Interviewer: The target is TsaE, a bacterial protein involved in making the tRNA modification threonylcarbamoyladenosine.

Target sequence: MEYFSNSPEDTKGFAFSFSKKINCGQIIALIGDLGSGKTTFSKGFAKGLGIENTVSSPTFKLVSEYHNEFSLFHIDCYRLEDVNEFLIIGGQELLSNREAVILIEWPERIKPLWEKDWIYVYFEHDDKNSNKRKIIIKDSVK

Starting binder, 69 residues: RLRKYFARIRFDFPDGFMLILIYLLVPEDGDEEALQALVQERIEEALDEMPHPEEVEVSVRILGSRPAN

The two are predicted to dock like this:
């Protein structure tokens, strides 16, 4: 599936709607360069799941777990040097939680752990219009 | 030379909880007081964003460490 976003608000709205289709146990991996819209998508996604008040601090945060009616694990791998650091923080246990929705930024840092049943979301600039973003969703079931 | 520590901080509210995982950079020749001071700073950063920090119980677990480059 492809979606063309014209603004940060458009990206948040798409992410909000997309989150309503996600069930516990699913892992969503966000792939794209800095400034491609991943963080904006993450905020809209969390809001769609009912997570209104996220903590943006402290400095060098790697994982946030939010526990309400269900759990959201937001994992930001940007500062991880390799898969071994992910294992130190209990990352494999995080990925195995079937009662949570898992959102991963910079999953390239843990590429050996990728699975075919994850949902991969790719963020690209539109070559013809630098103000637009292209969001590509790849679902292994399809 | 720095050492990278990985820590899990748990915030317990009257009606729920939140977990955050962070990393900290401490000089290799630093002592435990340096690590504890950085952990406390990160706890206070998070508490400053909360509406009722006086009702929050905090606990910390160091998960591991490795040399930083």
């Amino acid at each position: 599936m492809e979606y063309f976003s014209n603004s940060p608000e458009d990206t948040k709205g798409f992410a909000f709607s997309f989150s309503k289709k996600i069930n516990c146990g699913q892992i969503i991996a966000l792939i794209g360069d800095l400034g491609s819209g991943k963080t904006t998508f993450s905020k809209g996604f969390a809001k769609g799941l009912g997570i209104e008040n996220t903590v943006s601090s402290p400095t060098f945060k790697l994982v946030s777990e939010y526990h309400n009616e269900f759990s959201l694990f937001h994992i930001d791998c940007y500062r991880l040097e390799d898969v071994n650091e992910f294992l130190i923080i209990g990352g494999q246990e995080l990925l195995s939680n079937r009662e949570a929705v898992i959102l991963i930024e910079w999953p390239e840092r843990i590429k050996p752990l990728w699975e075919k049943d994850w949902i991969y979301v790719y963020f690209e600039h539109d070559d013809k219009n630098s103000n637009k973003r292209k969001i590509i969703i790849k679902d292994s079931v399809k | 030379r720095l050492r990278k520590y990985f820590a899990r901080i748990r915030f317990d509210f009257p009606d729920g909880f939140m977990l955050i995982l962070i990393y900290l950079l401490v000089p290799e020749d630093g002592d435990e007081e340096a690590l504890q001071a950085l952990v406390q700073e990160r706890i206070e950063e998070a508490l400053d964003e909360m509406p009722h920090p006086e009702e929050v119980e905090v606990s910390v677990r160091i998960l591991g460490s490795r040399p930083a480059n």

Where do they meet?

Designer: The binder's second strand pairs with the target strand running from Leu62 to Asn68. On one side lies the target loop from Val55 to Lys61; on the other, its Arg79, Glu81, Asp82 and a helix bearing Glu85, Ile88 and Ile89. All structures and binding changes here are model predictions, not observations.

Interviewer: With the starting binder as the reference, what does the replacement E49R do?

Designer: Glu49, in the binder's first helix, rests on target Val55 and hydrogen-bonds to Ser56 and Ser57, backbone included. Predicted binding is reduced, and the mutant cannot be placed reliably. Arginine probably cannot accept the hydrogen bonds that a carboxylate can.

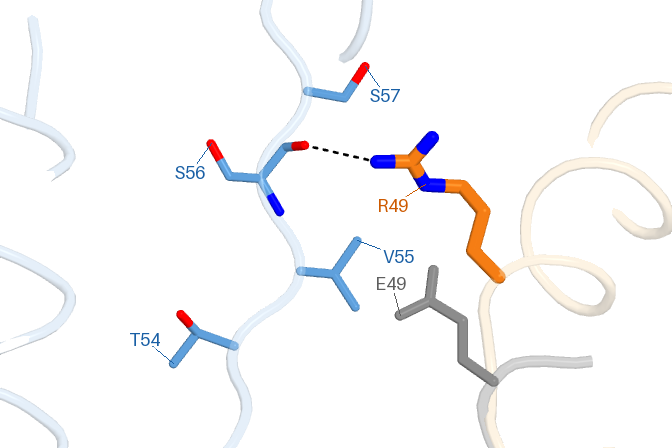
E49R beside target Val55, Ser56 and Ser57, with the old side chain gray, the new one orange and target residues blue. Throughout, dashed lines are the polar contacts of just the one model drawn; a bond that most other predictions lack is treated as absent in the text.

Interviewer: And E49R together with R42I and E45I?

Designer: In that same helix, Arg42 and Glu45 touch target Pro58, and Glu45 hydrogen-bonds to Ser57 and Thr59. The mutant comes out behind in the prediction, its placement uncertain. E49R is already unfavorable alone, so the isoleucines cannot be judged.

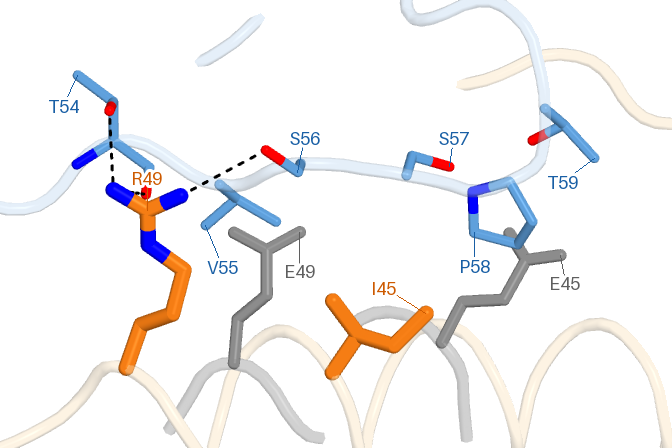
E49R and E45I along the target stretch from Thr54 to Thr59.

Interviewer: What about F17V, I20W and Y23R, in the second strand?

Designer: Phe17 meets target His67, and Ile20 meets Pro58 and Lys61. Tyr23 pairs with the Phe60 backbone and touches Leu62 and Arg79. Predicted binding is reduced, with no dependable arrangement. Three strand contacts change together, so the cause stays open.

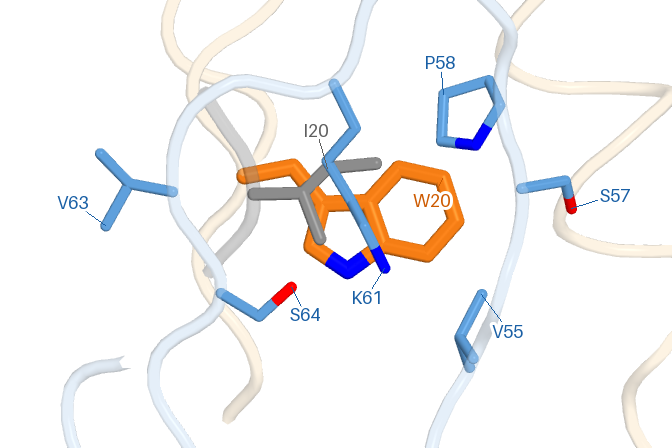
I20W overlaid on the reference's pose, near target Pro58, Lys61 and Val63.

Interviewer: How does E49W fare?

Designer: It replaces the glutamate bonded to the target's two serines. Predicted binding is greatly reduced, and no convincing complex emerges. A bulky indole presumably cannot reproduce that compact polar network.

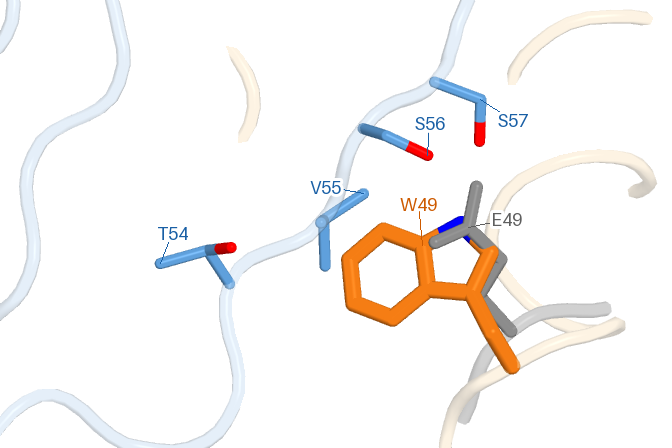
E49W overlaid on the reference's pose, beside target Val55, Ser56 and Ser57.

Interviewer: Next, F6M with Y23A?

Designer: Phe6, in the binder's first strand, lies against target Leu62, Glu85 and Ile89, while Tyr23 covers Phe60, Leu62 and Arg79. This mutant falls behind in the prediction and has no trustworthy pose. Removing both rings may leave the patch around Leu62 poorly covered.

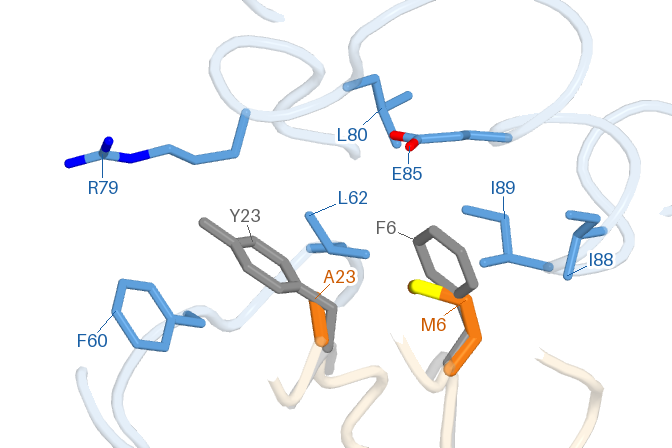
F6M and Y23A overlaid on the reference's pose, near target Phe60, Leu62 and Ile89.

Interviewer: And Y23F with L24E?

Designer: Tyr23 sits on that patch, and its neighbor Leu24 has no lasting target contact. Predicted binding is greatly improved, making this the reference. Phe23 now faces target Pro58 and Lys61, while Glu24 forms a salt bridge with Arg79 despite the nearby negative Glu85. Binder Met18 gains a backbone bond to His67, and Leu19 loses its bond to Glu65. The strand seems to slide by one residue, perhaps anchored by the new charge pair, though neither replacement is tested alone.

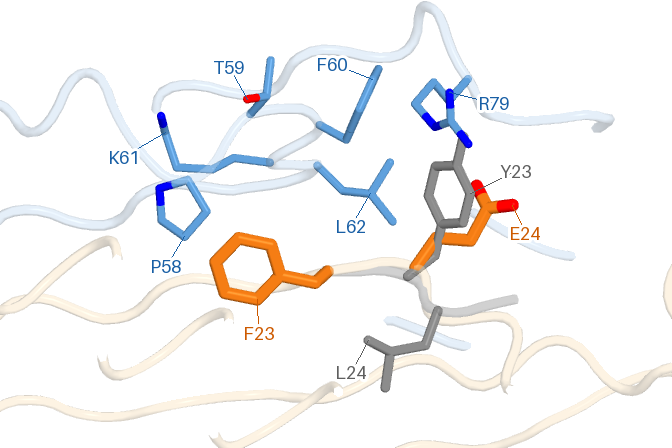
Y23F and L24E among target Pro58, Phe60, Lys61 and Arg79.

Interviewer: From there, what do L21G, E49D and G64M do?

Designer: Leu21 now touches target Lys61 and Ser64, Glu49 holds the serine loop, and Gly64, in the third strand, grazes Ile88. The mutant comes out far behind in the prediction. Met64 reaches Ile88, but Gly21 only brushes Val63 and Asp49 loses the loop. Aspartate may be too short, and glycine may loosen the strand.

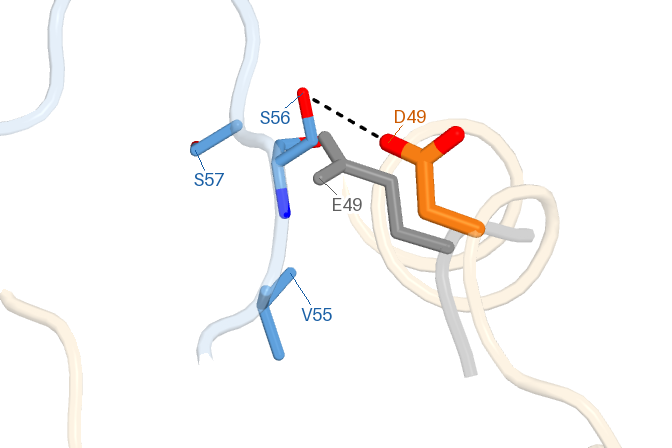
E49D beside target Val55, Ser56 and Ser57.

Interviewer: What about M18D alone?

Designer: Met18 meets target His67 through both backbone and side chain. Predicted binding is improved, and this becomes the reference. Asp18 keeps only the backbone bond, while binder Phe17 gains contact with Asn68. The contacts do not clearly explain the gain.

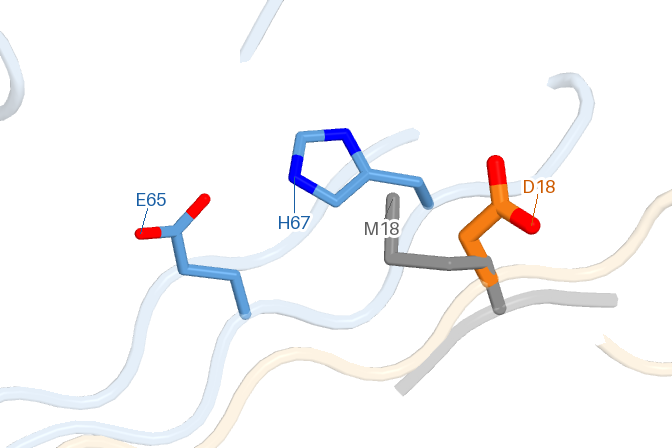
M18D near target Glu65 and His67.

Interviewer: And K4I with E45M?

Designer: Lys4, in the first strand, forms salt bridges with target Glu81 and Glu85, and Glu45 bonds to the Thr59 backbone. Here predicted binding is reduced. Ile4 makes no consistent contact, Met45 rests on Pro58, and binder Arg66 swaps Asp82 for Glu81. The added nonpolar contact probably cannot repay the lost polar ones.

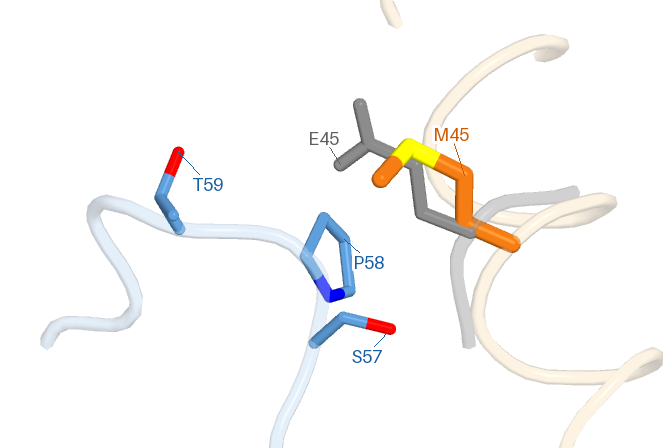
E45M beside target Ser57, Pro58 and Thr59.

Interviewer: How about D18K, I20M and F23A?

Designer: Asp18 pairs with target His67, Ile20 pairs with Glu65, and Phe23 leans on Pro58 and Lys61. The prediction puts this mutant behind. Both backbone bonds survive, but Ala23 touches Phe60 instead, and binder Phe17 leaves Asn68. No single replacement can be blamed.

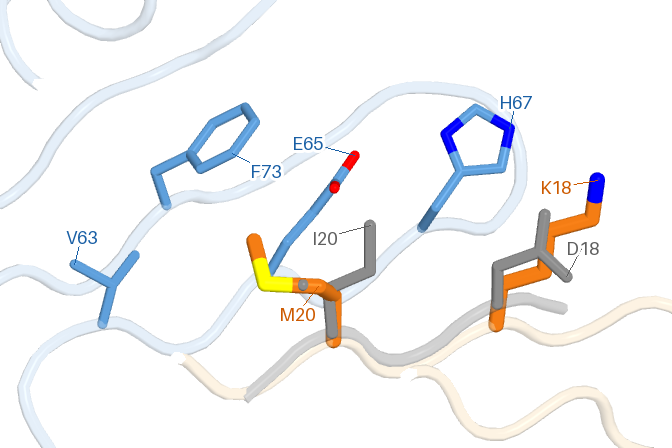
I20M and D18K near target Val63, Glu65 and His67.

Interviewer: Then F17K, I20V and F23R?

Designer: Phe17 spans target Tyr66, His67 and Asn68, with Ile20 at Glu65 and Phe23 at Pro58 and Lys61. Predicted binding is reduced. Lys17 retains only Asn68, Val20 keeps Glu65, and Arg23 bonds to the Thr59 and Phe60 backbone. Arginine's positive charge against Lys61 could be a cost.

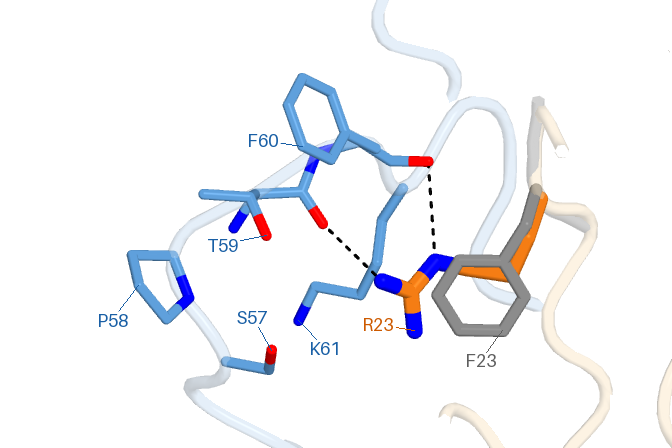
F23R beside target Thr59, Phe60 and Lys61.

Interviewer: What if F17K comes with D18M and P27A?

Designer: Phe17 covers those same three target residues, Asp18 pairs with His67, and Pro27, farther along the strand, has no regular partner. This mutant comes out ahead in the prediction and becomes the reference. Lys17 touches only Asn68, Met18 regains side-chain contact with His67, and Ala27 stays clear. Since M18D helped earlier, the preference there may depend on its neighbors, or the gain may come from the other replacements.

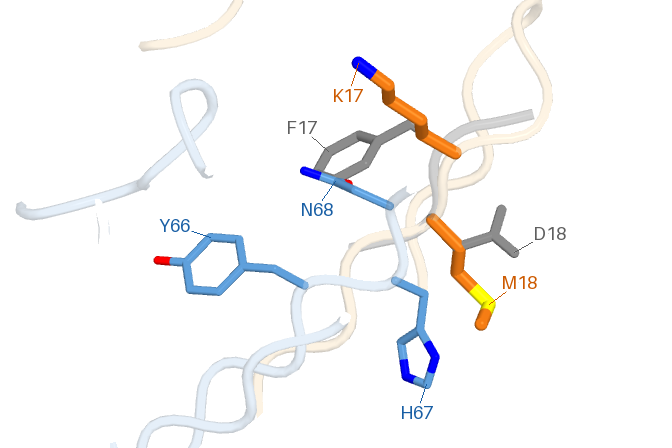
D18M and F17K along target Tyr66, His67 and Asn68.

Interviewer: What happens with E24I, A46M and G64I?

Designer: Glu24 pairs with the target's Phe60 backbone and bridges to Arg79. Ala46, in the first helix, skims Val55, and Gly64 skims Ile88. Predicted binding is reduced. All three new side chains find packing partners, but the salt bridge goes, as do the contacts of binder Phe6 with Ile88 and Ile22 with Ile89. The lost charge pair is one plausible cause, crowding another.

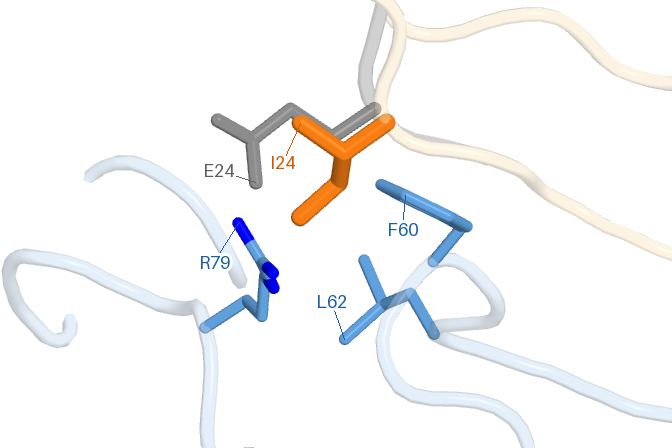
E24I among target Phe60, Leu62 and Arg79.

Interviewer: And L19M, I20V and F23E?

Designer: Leu19 sits against target Val55 and Tyr66, Ile20 against Glu65, and Phe23 against Lys61. Predicted binding is essentially unchanged, so the reference stays. Met19 and Val20 keep their partners, Glu23 touches Phe60, and binder Glu49 loses its bonds to Ser57. A ring at position 23 appears dispensable in this combination.

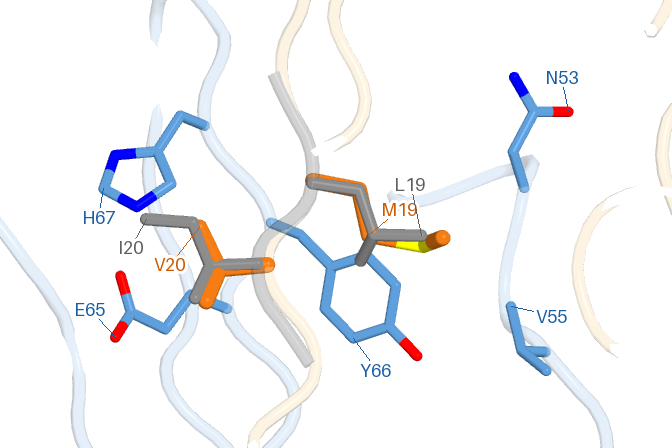
I20V and L19M near target Val55, Glu65 and Tyr66.

Interviewer: What does E41A do?

Designer: Glu41, in the first helix, has no persistent target contact. The mutant is about level in the prediction and is not kept. Alanine makes no contact either, as expected away from the interface.

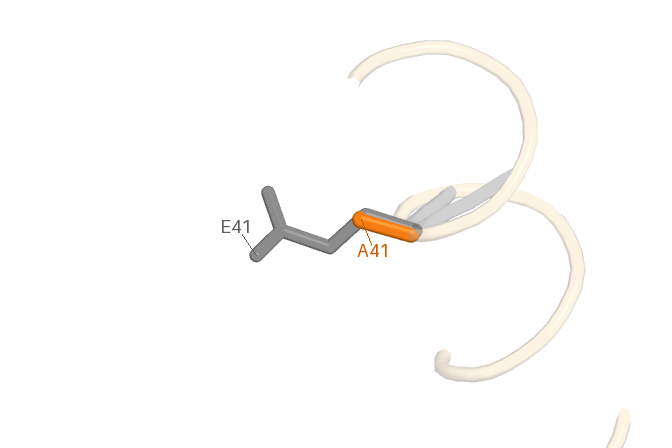
E41A, with no target residue near enough to draw.

Interviewer: And K4L?

Designer: Lys4 still bridges target Glu81 and Glu85. With leucine, predicted binding is reduced. Leu4 finds no partner, and binder Arg66 again trades Asp82 for Glu81. This isolated replacement suggests that the acidic patch wants a positive charge here.

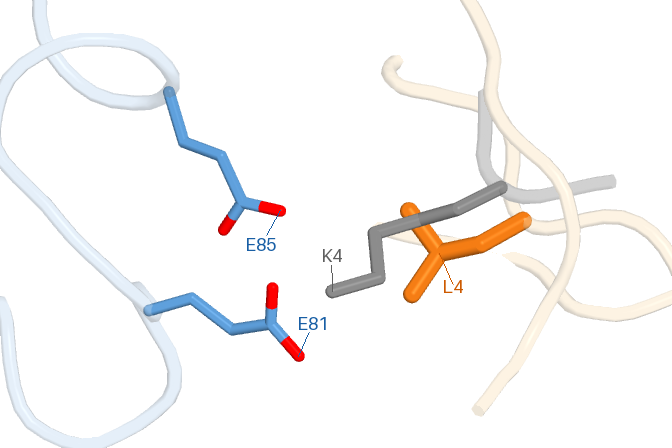
K4L near target Glu81 and Glu85.

Interviewer: What about I20Y?

Designer: Ile20 lies against target Glu65 and pairs with its backbone. The mutant lands far behind in the prediction. Tyr20 keeps both contacts, but binder Phe23 loses Lys61 and Glu49 loses a bond to Ser56, while other contacts form. The ring may disturb the strand's seating, though the contacts hardly explain so large a drop.

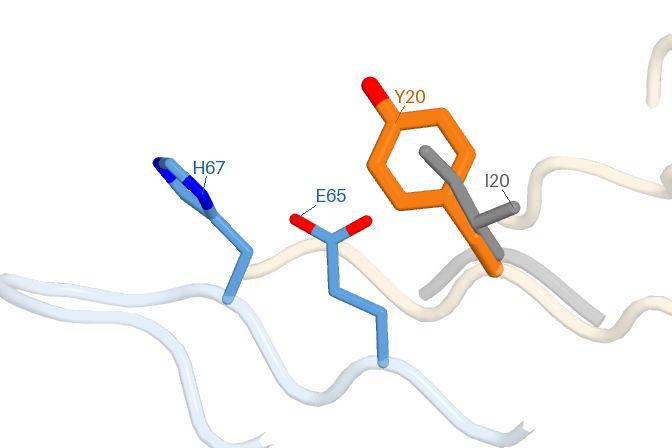
I20Y near target Glu65 and His67.

Interviewer: Which design is best overall?

Designer: The one carrying F17K, Y23F, L24E and P27A, with Met18 restored. Its predicted binding is greatly improved over the start, and its modelled interface is confident.

Final sequence: RLRKYFARIRFDFPDGKMLILIFELVAEDGDEEALQALVQERIEEALDEMPHPEEVEVSVRILGSRPAN

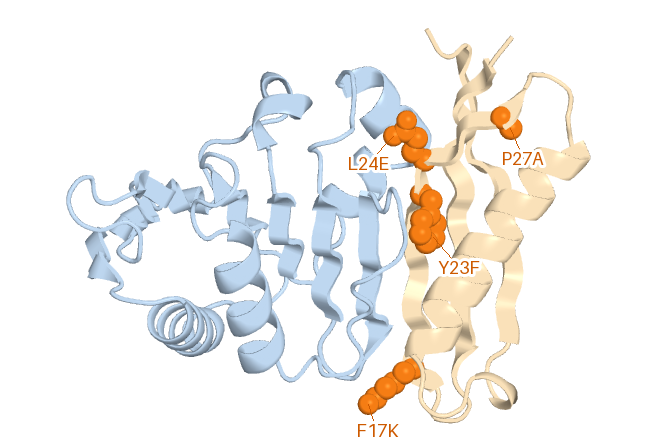
The final complex, target pale blue and binder pale orange, with side chains that differ from the start as orange spheres.

Interviewer: So what does this target want from a binder?

Designer: The predictions favor a paired strand, with binder residues 18, 20, 22 and 24 bonding to the target backbone from His67 to Phe60. They favor nonpolar side chains at binder positions 6 and 22 against the target's Ile89, and at 19 against Val55 and Tyr66. Position 20 suits a modest branched residue such as isoleucine.

Around that strand, they favor binder Glu24 facing target Arg79, Lys4 and Arg66 facing the acidic patch around Glu85, and Glu49 at Ser56 and Ser57. They disfavor large aromatics at 20, arginine or tryptophan at 49, and trading the salt bridges at 4 or 24 for hydrophobic bulk.